# A helical minibinder against RNA pyrophosphohydrolase

The target was RNA pyrophosphohydrolase from Pseudomonas putida: MIDPDGFRPNVGIILTNDAGQVLWARRINQDAWQFPQGGINPDETPEDALYRELNEEVGLERDDVEILACTRGWLRYRLPQRLVRTHSQPLCIGQKQKWFLLRLVSNEQRVRMDLTGKPEFDGWRWVSYWYPLGQVVTFKREVYRRALKELAPRLLTRD

The starting binder was a 77-residue minibinder: MAAWQRLAAELVQRDLTPEEKREGYRAMARLALRYHRRAKRAGDRFLVTKVRSRVEILLGYLDGDPAEHEKWRRRAR

Co-folded model of the target and the binder:
């Protein structure tokens, strides 16, 4: 549900492998890459939305991952004007996100992006932890910086 | 990597000053470079990747001193 300030609540997913790399996904039919993300439904907690989005966009189940950390507050970005749907009610001007750091505990072949009839992504690869920060679309960059910075210490303590 | 894990756990569990945290992360980086050299000599490609990832994460987290960042990149090759 869009809040009074025009922000839609959303979760972001940073999925890591045992080597410390992160999953980086290509938007379907575009040369535009991002972390998986999705909206939080009115009757969902952020964790509920996380597991639903994980399954829908990445094809993974709860037992395929371990939650390592979550950002403590909301991280906000505004949409560029060209992407604002001015006829939508209520008007959405941006997103506010909680970011989850996950460890993949299953085989990476279980990653499937073609499970829904309307997939968001058509490819993915492992990249280094900070790589997305230099690649993501400009209006998401500060949210990515803040999320990656807050979550990084948790990876420094893992095996 | 056990020494790395113990040091990292200590840093996370204590209320450290910014300088104490920086010193702890520098100690972690020195350990990581030692493990990287051992992994390369042993031909363990997974461990090489793991150690390089840890160093890269650490350097970005510290907002990297340019001199230290360049020094570690050269050593991690």
């Amino acid at each position: 549900m869009i809040d009074p300030d025009g922000f839609r609540p959303n979760v972001g997913i940073i999925l890591t492998n045992d080597a410390g790399q992160v999953l980086w996904a290509r938007r379907i039919n575009q040369d535009a890459w991002q972390f998986p993300q999705g909206g939080i439904n009115p009757d969902e907690t952020p964790e509920d939305a996380l597991y639903r989005e994980l399954n829908e966009e990445v094809g993974l189940e709860r037992d395929d991952v371990e939650i390592l950390a979550c950002t403590r507050g909301w991280l906000r970005y505004r949409l560029p004007q060209r992407l604002v749907r001015t006829h939508s009610q209520p008007l959405c001007i941006g997103q506010k996100q909680k970011w989850f750091l996950l460890r993949l505990v299953s085989n990476e072949q279980r990653v499937r992006m073609d499970l829904t009839g309307k997939p968001e992504f058509d490819g993915w690869r492992w990249v280094s932890y900070w790589y997305p920060l230099g690649q993501v679309v400009t209006f998401k960059r500060e949210v990515y910086r803040r999320a990656l910075k807050e979550l990084a210490p948790r990876l420094l303590t893992r095996d | 990597m056990a020494a790395w894990q113990r040091l990292a756990a200590e840093l996370v569990q204590r209320d450290l000053t910014p300088e104490e945290k920086r010193e702890g992360y520098r100690a972690m980086a020195r350990l990581a470079l030692r493990y990287h050299r051992r992994a390369k000599r042993a031909g363990d490609r997974f461990l090489v990747t793991k150690v390089r990832s840890r160093v890269e994460i650490l350097l970005g987290y510290l907002d990297g001193d340019p001199a230290e960042h360049e020094k570690w990149r050269r050593r991690a090759r």

## The site

The binder lay mainly along its third helix. Phe46, Thr49, Lys50 and Ser53 met a target turn formed by Asp18, Ala19 and Gly20. Further along, Glu56 and Ile57 approached the target's Tyr129 and Trp130. Arg54, Ile57, Leu58 and Tyr61 faced the target's last helix and tail, from Lys149 to Asp159, and Asp63 formed a salt bridge with that lysine. From helix 1, Trp4 and Gln5 touched the target's Leu156 and Asp159, respectively.

All structures and outcomes here came from computational prediction, and none was measured in an assay. Each variant was built on and compared with the best design so far, called the template. Residues belong to the binder unless identified as the target's.

## Helix 3 and its neighbours

The first variant was Met28Phe+Ser53Asn+Glu56Asp. Met28, in helix 2, had no steady target contact. Ser53 hydrogen-bonded to the backbone of the target's Ala19 and lay against its Gly20, while the backbone of Glu56 bonded to the target's Trp130. The model predicted a stronger interface, and this variant became the template. Asn53 and Asp56 kept the hydrogen bonds, the glycine contact disappeared, and Ala9 gained a contact with the target's Thr157. Phe28 remained away from the target. The helices may have settled differently, but no single replacement could be credited.

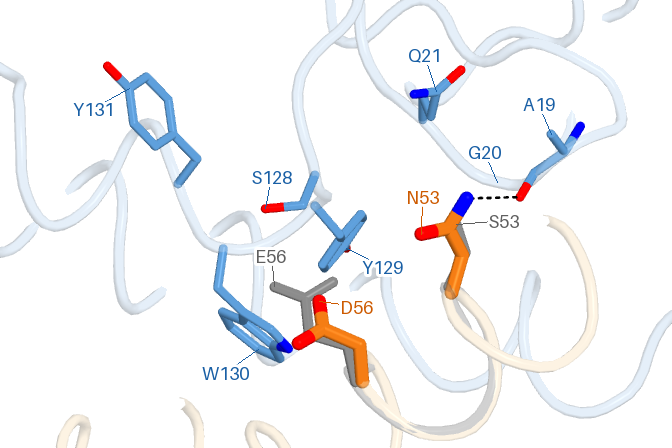
Ser53Asn and Glu56Asp near the target's Ala19, Gly20 and Trp130, with old side chains gray, new ones orange and target residues blue. Dashes in these pictures mark polar contacts in a single prediction; only those that persist from model to model count as bonds in the text.

Lys50Glu+Leu58Asn changed a lysine that bonded to the backbone of the target's Asp159 and a leucine that rested on its Leu156. The predicted grip loosened greatly, and the model could not place the binder reliably. Glutamate would bring negative charge near the target's aspartates, and asparagine would put a polar amide against a hydrophobic side chain. Either could have contributed.

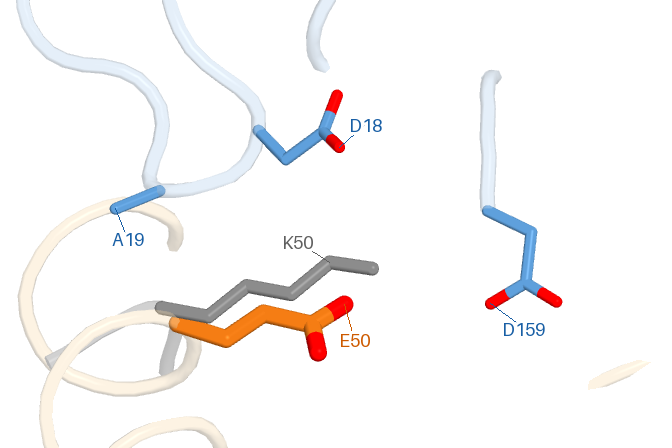
Lys50Glu, laid onto the template's pose, near the target's Asp18, Ala19 and Asp159.

Val12Tyr enlarged a helix 1 residue that touched the target's Pro153 and Leu156. With this replacement, predicted binding appeared diminished. Tyr12 reached only the proline, and Ala9 lost its contact with the target's Thr157. The ring was probably too bulky for the space valine had filled.

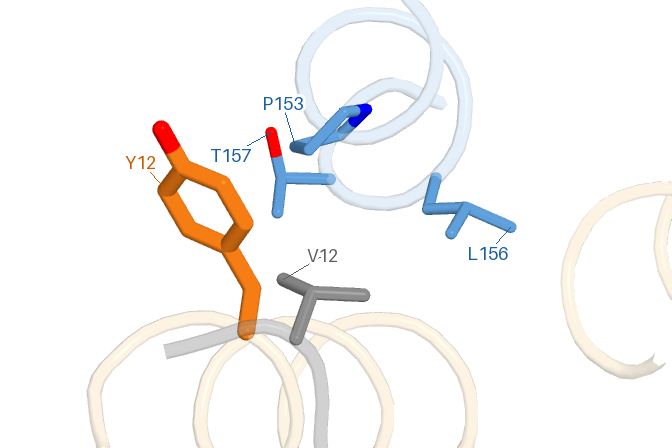
Val12Tyr beside the target's Pro153, Leu156 and Thr157.

Next came Arg54Leu+Asp56Glu+Leu58Asp. Arg54 bonded to the backbone of the target's Leu155, Arg158 and Asp159, while Asp56 and Leu58 met its Trp130 and Leu156. The model predicted a much weaker interface and gave no dependable pose. A leucine side chain cannot donate arginine's hydrogen bonds, and aspartate is costly to bury against a leucine. Both seemed likelier causes than Glu56, which the starting design had accommodated.

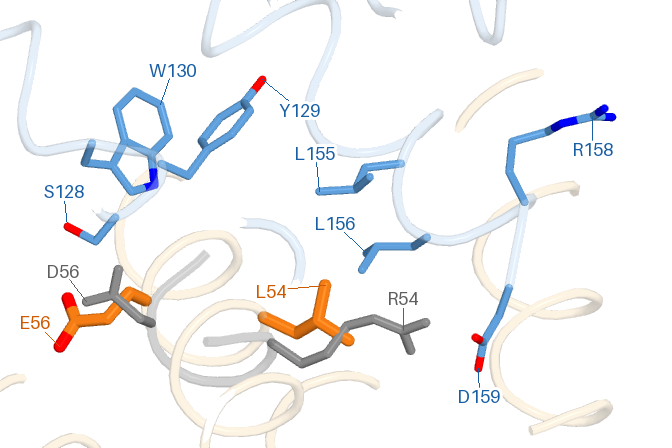
Arg54Leu and Asp56Glu with the target's Trp130, Leu155, Arg158 and Asp159.

## Around the target's Trp130 and last helix

The binder was then altered by Asp56Thr+Tyr61Lys+Arg73Val. Asp56 bonded through its backbone to the target's Trp130. Tyr61 lay against the target's Lys149 and Pro153, also bonding to the lysine through its own backbone, and Arg73 in helix 4 made no steady contact. The modelled grip was far looser, with no trustworthy arrangement of the chains. Lys61 would replace a broad ring with a positive charge beside the target's lysine, though this variant could not separate the three effects.

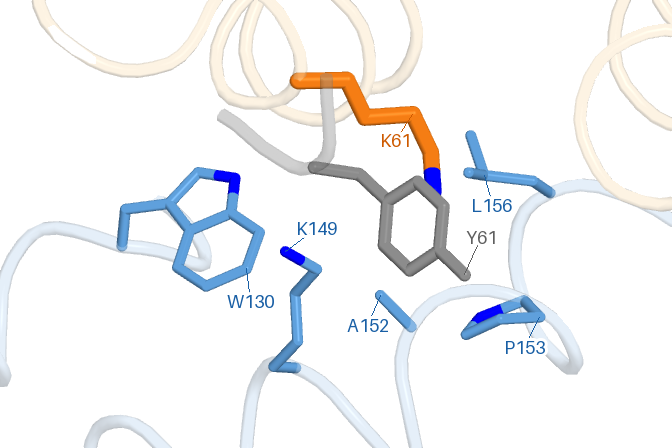
Tyr61Lys, laid onto the template's pose, near the target's Lys149 and Pro153.

Ala9Asp+Phe46Leu+Tyr61Leu changed the residues touching, respectively, the target's Thr157, its Asp18 and Ala19, and its Lys149 and Pro153. Binding appeared reduced in the prediction. Asp9 kept its contact, and Leu61 met the target's Trp130, Lys149, Ala152 and Pro153, though without the backbone hydrogen bond. Leu46 only grazed the target's Ala19, and Lys50 lost its bond to the target's tail. The broader contact at position 61 apparently did not offset these losses.

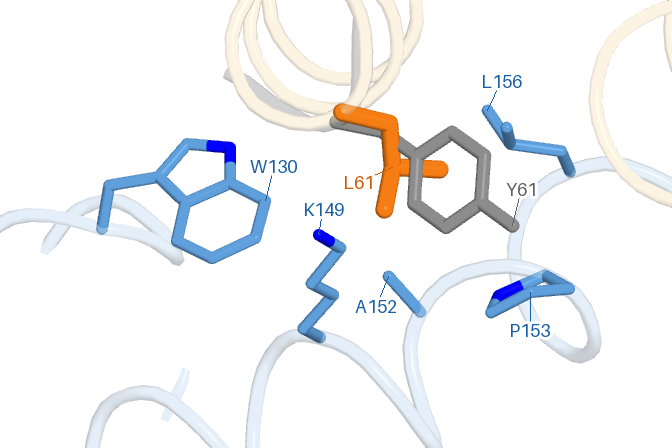
Tyr61Leu among the target's Trp130, Lys149, Ala152 and Pro153.

In Ala9Pro+Gly60Arg, the old alanine touched the target's Thr157 and the glycine just brushed its Trp130. The model indicated a greatly weakened interface and left the binder's position uncertain. Proline lacks the backbone NH that a helix needs, and arginine may have been too large for the space beside the tryptophan. Neither was tested alone.

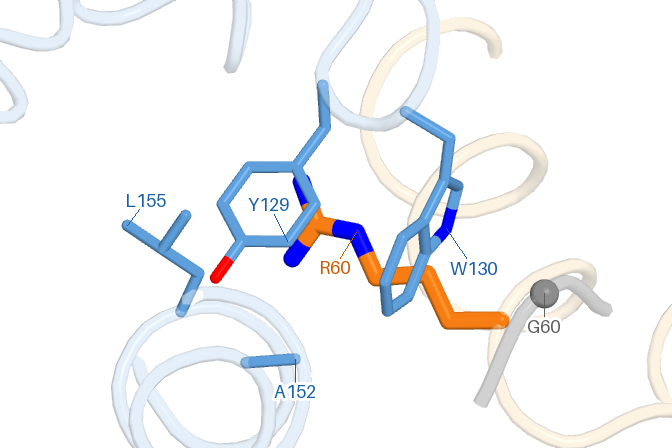
Gly60Arg, laid onto the template's pose, near the target's Tyr129 and Trp130.

Tyr61Lys was then made by itself, removing the ring that lay on the target's Lys149 and Pro153. The predicted grip loosened sharply, and no reliable pose emerged. This replacement was therefore enough to account for the earlier result with Asp56Thr+Tyr61Lys+Arg73Val. Lost hydrophobic packing and repulsion between lysines were both plausible reasons.

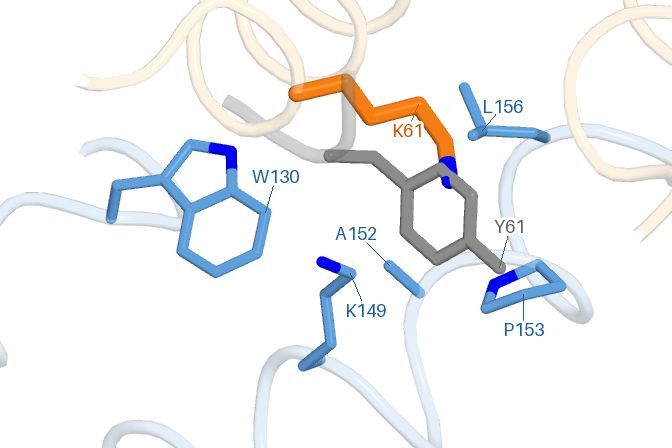
Tyr61Lys as a single replacement, laid onto the template's pose, beside the target's Lys149, Ala152 and Pro153.

Asn53Glu+Tyr61Glu replaced the same tyrosine along with the asparagine that bonded to the backbone of the target's Ala19. In their presence, predicted binding appeared greatly diminished, again without a credible pose. Glu61 might have been expected to pair with the target's Lys149, yet the result suggested that this position needed nonpolar surface more than either charge. Glu53, whose side chain cannot donate a hydrogen bond, may have shared the blame.

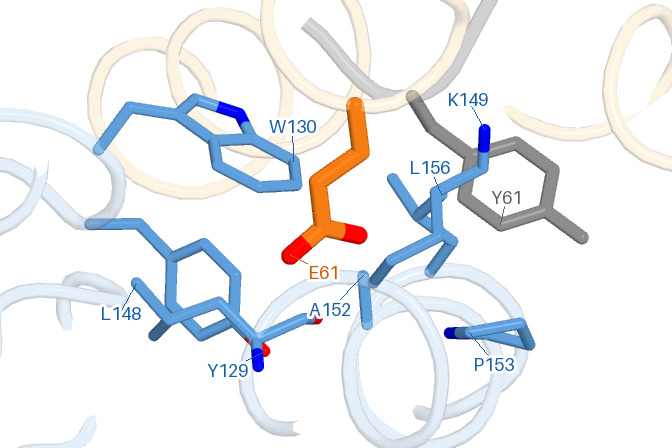
Tyr61Glu, laid onto the template's pose, near the target's Lys149 and Pro153.

## The target's turn and tail

Gln5Ile+Phe46Met+Leu58Ala changed a glutamine bonded to the target's Asp159, the ring on its Asp18 and Ala19, and the leucine on its Leu156. The model predicted a weaker interface. Ile5 touched the target's Thr157 instead, Met46 hardly reached its Ala19, and Ala58 still met its Leu156. Val12 lost contact with that leucine, and Lys50 traded its hydrogen bond for contact with the target's Asp18. Several modest losses probably added up, although the complex still formed in the model with a small nonpolar residue at 58.

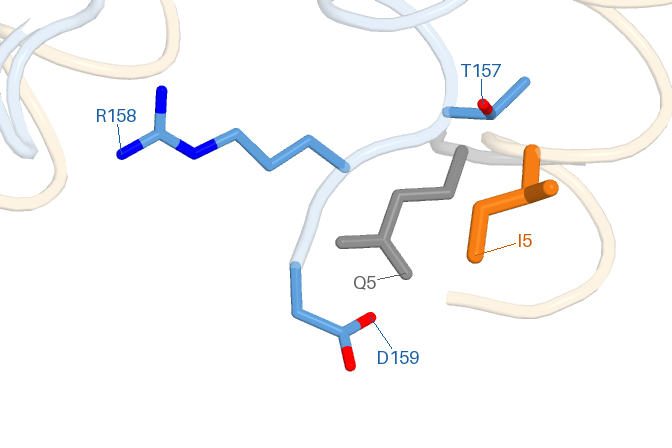
Gln5Ile beside the target's Thr157, Arg158 and Asp159.

Lys50Asp altered only the lysine that bonded to the backbone of the target's Asp159. The computed grip loosened. Asp50 made just glancing contact with the target's Asp18 and Ala19, and Arg54 now sat close to the like charge of the target's Arg158. A short acid could not replace the hydrogen bond and was probably repelled by the nearby aspartates. The loss was milder than with Lys50Glu+Leu58Asn, hinting that Asn58 had mattered there.

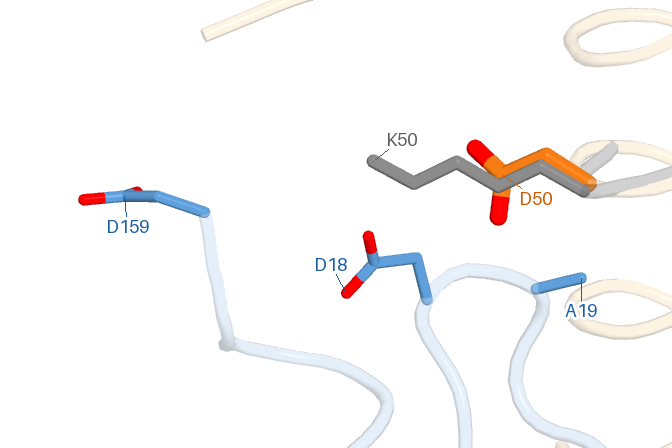
Lys50Asp near the target's Asp18, Ala19 and Asp159.

Ala8Asp+Ala9Asp+Lys50Arg changed that lysine and the helix 1 alanines lying on the target's Leu156 and Thr157. Predicted binding appeared diminished. Asp8 scarcely touched the target's leucine, Asp9 had no steady contact, and Arg50 merely skimmed the target's Asp18 and Ala19. Arg54 shifted a backbone-directed bond from the target's Arg158 to its Leu156, which it also packed against. Keeping a positive charge at 50 did not preserve the lysine's bond here, but the aspartates, which favor helices less than alanine does, may also have disturbed the fit.

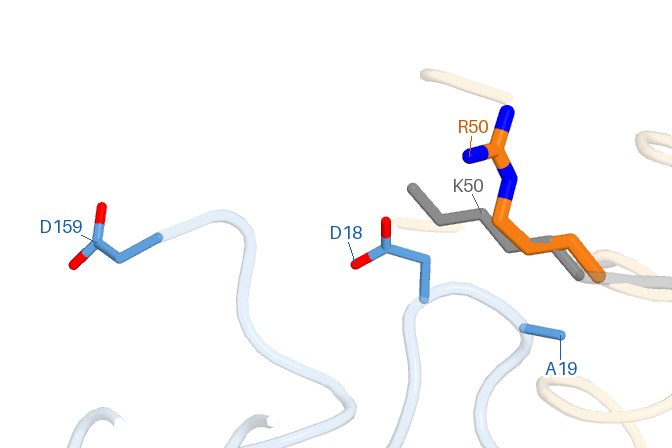
Lys50Arg near the target's Asp18, Ala19 and Asp159.

## The end of helix 3 and the supporting helices

Gly60Asn+Arg73Glu replaced the glycine that grazed the target's Trp130 and an arginine with no steady target contact. The model predicted a stronger interface, so this variant became the template. Asn60 packed against the tryptophan, Asp56 lost its backbone bond to it, and Glu73 stayed clear of the target. The new packing was a tempting explanation, but the paired replacements left the cause open.

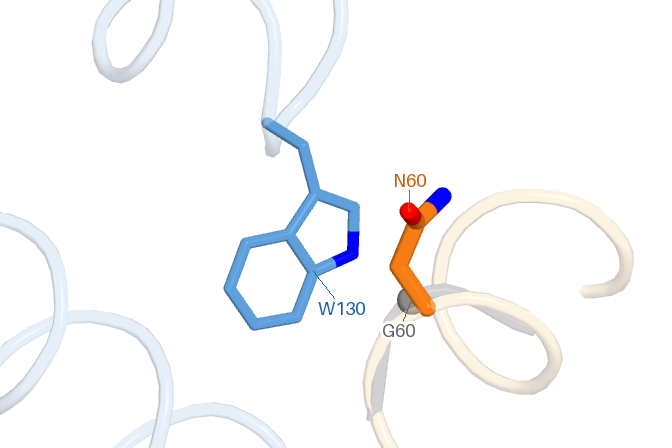
Gly60Asn beside the target's Trp130.

Asn60Gly then removed the side chain lying on the target's Trp130, leaving Glu73 in place. The predicted grip tightened, and the template was updated again. Gly60 only brushed the tryptophan, Asp56 regained its bond, and Tyr61 now reached the target's Leu156, although Ala9 lost contact with its Thr157. Glycine probably let the helix sit closer. This design differed from the template of two steps earlier only by Arg73Glu, which thus accounted for the net gain. Direct contacts did not explain why, though a change in the binder's own charge balance was possible.

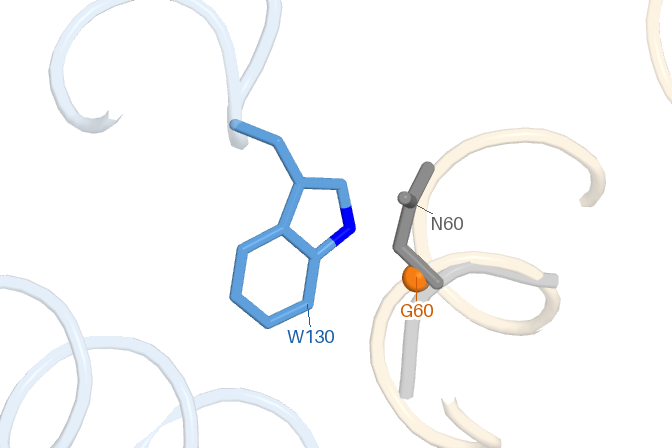
Asn60Gly beside the target's Trp130.

In Pro18Ala+Tyr61Leu+Trp72Tyr, only Tyr61 had steady target contacts to lose, with the target's Lys149, Pro153 and Leu156. Binding appeared weaker in the model. Leu61 met the target's Lys149, Ala152 and Pro153 but lacked the leucine contact and the backbone bond. Lys50 gained contact with the target's Ala19, while Ala18 and Tyr72 stayed off the interface. Leucine again seemed an incomplete substitute for tyrosine, though the other replacements could have affected the fold.

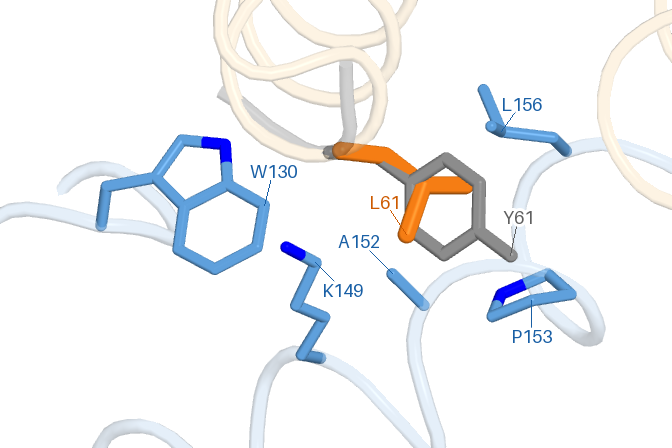
Tyr61Leu with the target's Lys149, Ala152, Pro153 and Leu156.

Leu58Asp+Tyr61Phe changed two residues that both rested on the target's Leu156, the tyrosine also covering its Lys149 and Pro153. The model predicted a far weaker interface and could not settle on a pose. Since phenylalanine kept the ring, the charge at 58 was the likelier cause, in line with the other polar replacements there. The value of the tyrosine hydroxyl remained untested in isolation.

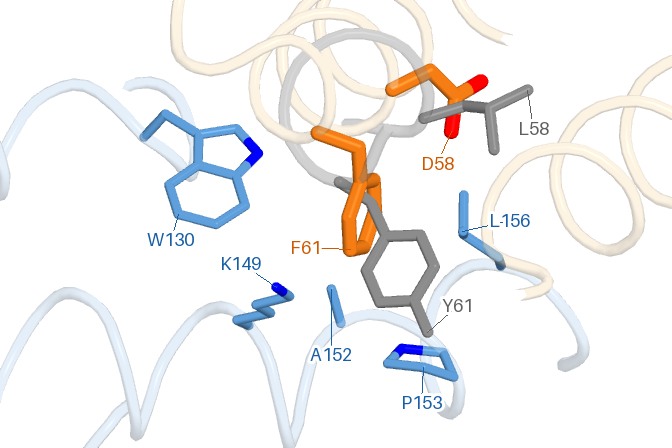
Leu58Asp and Tyr61Phe near the target's Lys149, Pro153 and Leu156.

The binder was also altered by Lys50His+Ile57Ala+Asp63Ser. Lys50 bonded to the target's tail, and Asp63 paired with the target's Lys149. Ile57 sat against the target's Tyr129 and Leu156, with a backbone bond to its Trp130. The predicted grip loosened greatly, leaving no convincing pose. Alanine probably left a gap at the centre of the interface, but the loss of a salt bridge and of lysine's reach could also have contributed.

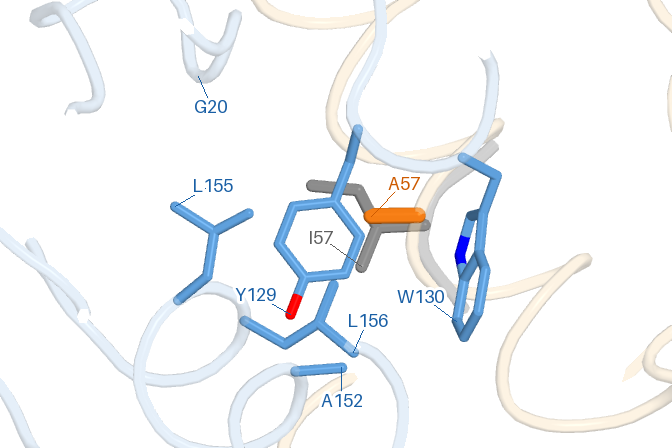
Ile57Ala among the target's Tyr129, Trp130, Leu155 and Leu156.

## What this target wants from a binder

The best design carried Met28Phe+Ser53Asn+Glu56Asp+Arg73Glu. It had a confidently modelled interface and was predicted to bind far better than the starting design.

Its sequence was: MAAWQRLAAELVQRDLTPEEKREGYRAFARLALRYHRRAKRAGDRFLVTKVRNRVDILLGYLDGDPAEHEKWERRAR

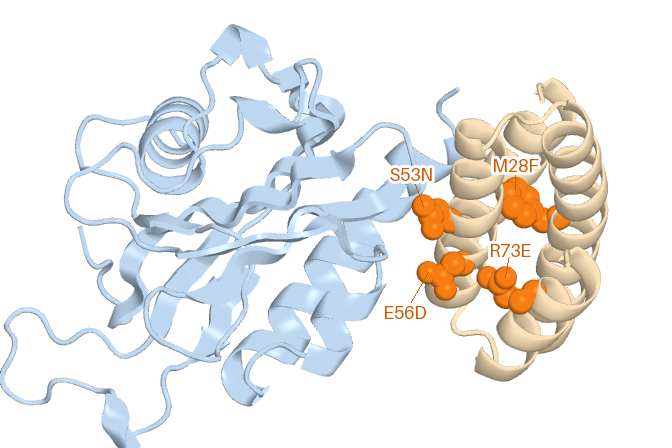
The final complex, with the target pale blue, the binder pale orange and side chains that differ from the start as orange spheres.

The predictions favored a nonpolar centre around the target's Leu156 and Pro153, made of Ile57, Leu58 and Tyr61 and flanked by compact Ala8 and Val12. Glycine at 60 suited the space beside the target's Trp130, which bonded to the backbone at 56 and 57.

Around this centre, the favored design used long donors, Lys50 and Arg54, to reach the target's backbone near its tail, where Gln5 also bonded. Phe46 covered the target's Asp18 and Ala19, Asn53 bonded to that turn, and Asp63 paired with the target's Lys149. Away from the interface, glutamate was favored over arginine at 73.

The predictions argued most directly against lysine at 61, aspartate at 50 and tyrosine at 12. Combined replacements also warned against polar residues at 58, glutamate at 61, proline or aspartate at 8 or 9 where tried, a large side chain at 60, and giving up Phe46, Arg54 or Ile57, though these individual effects were less certain.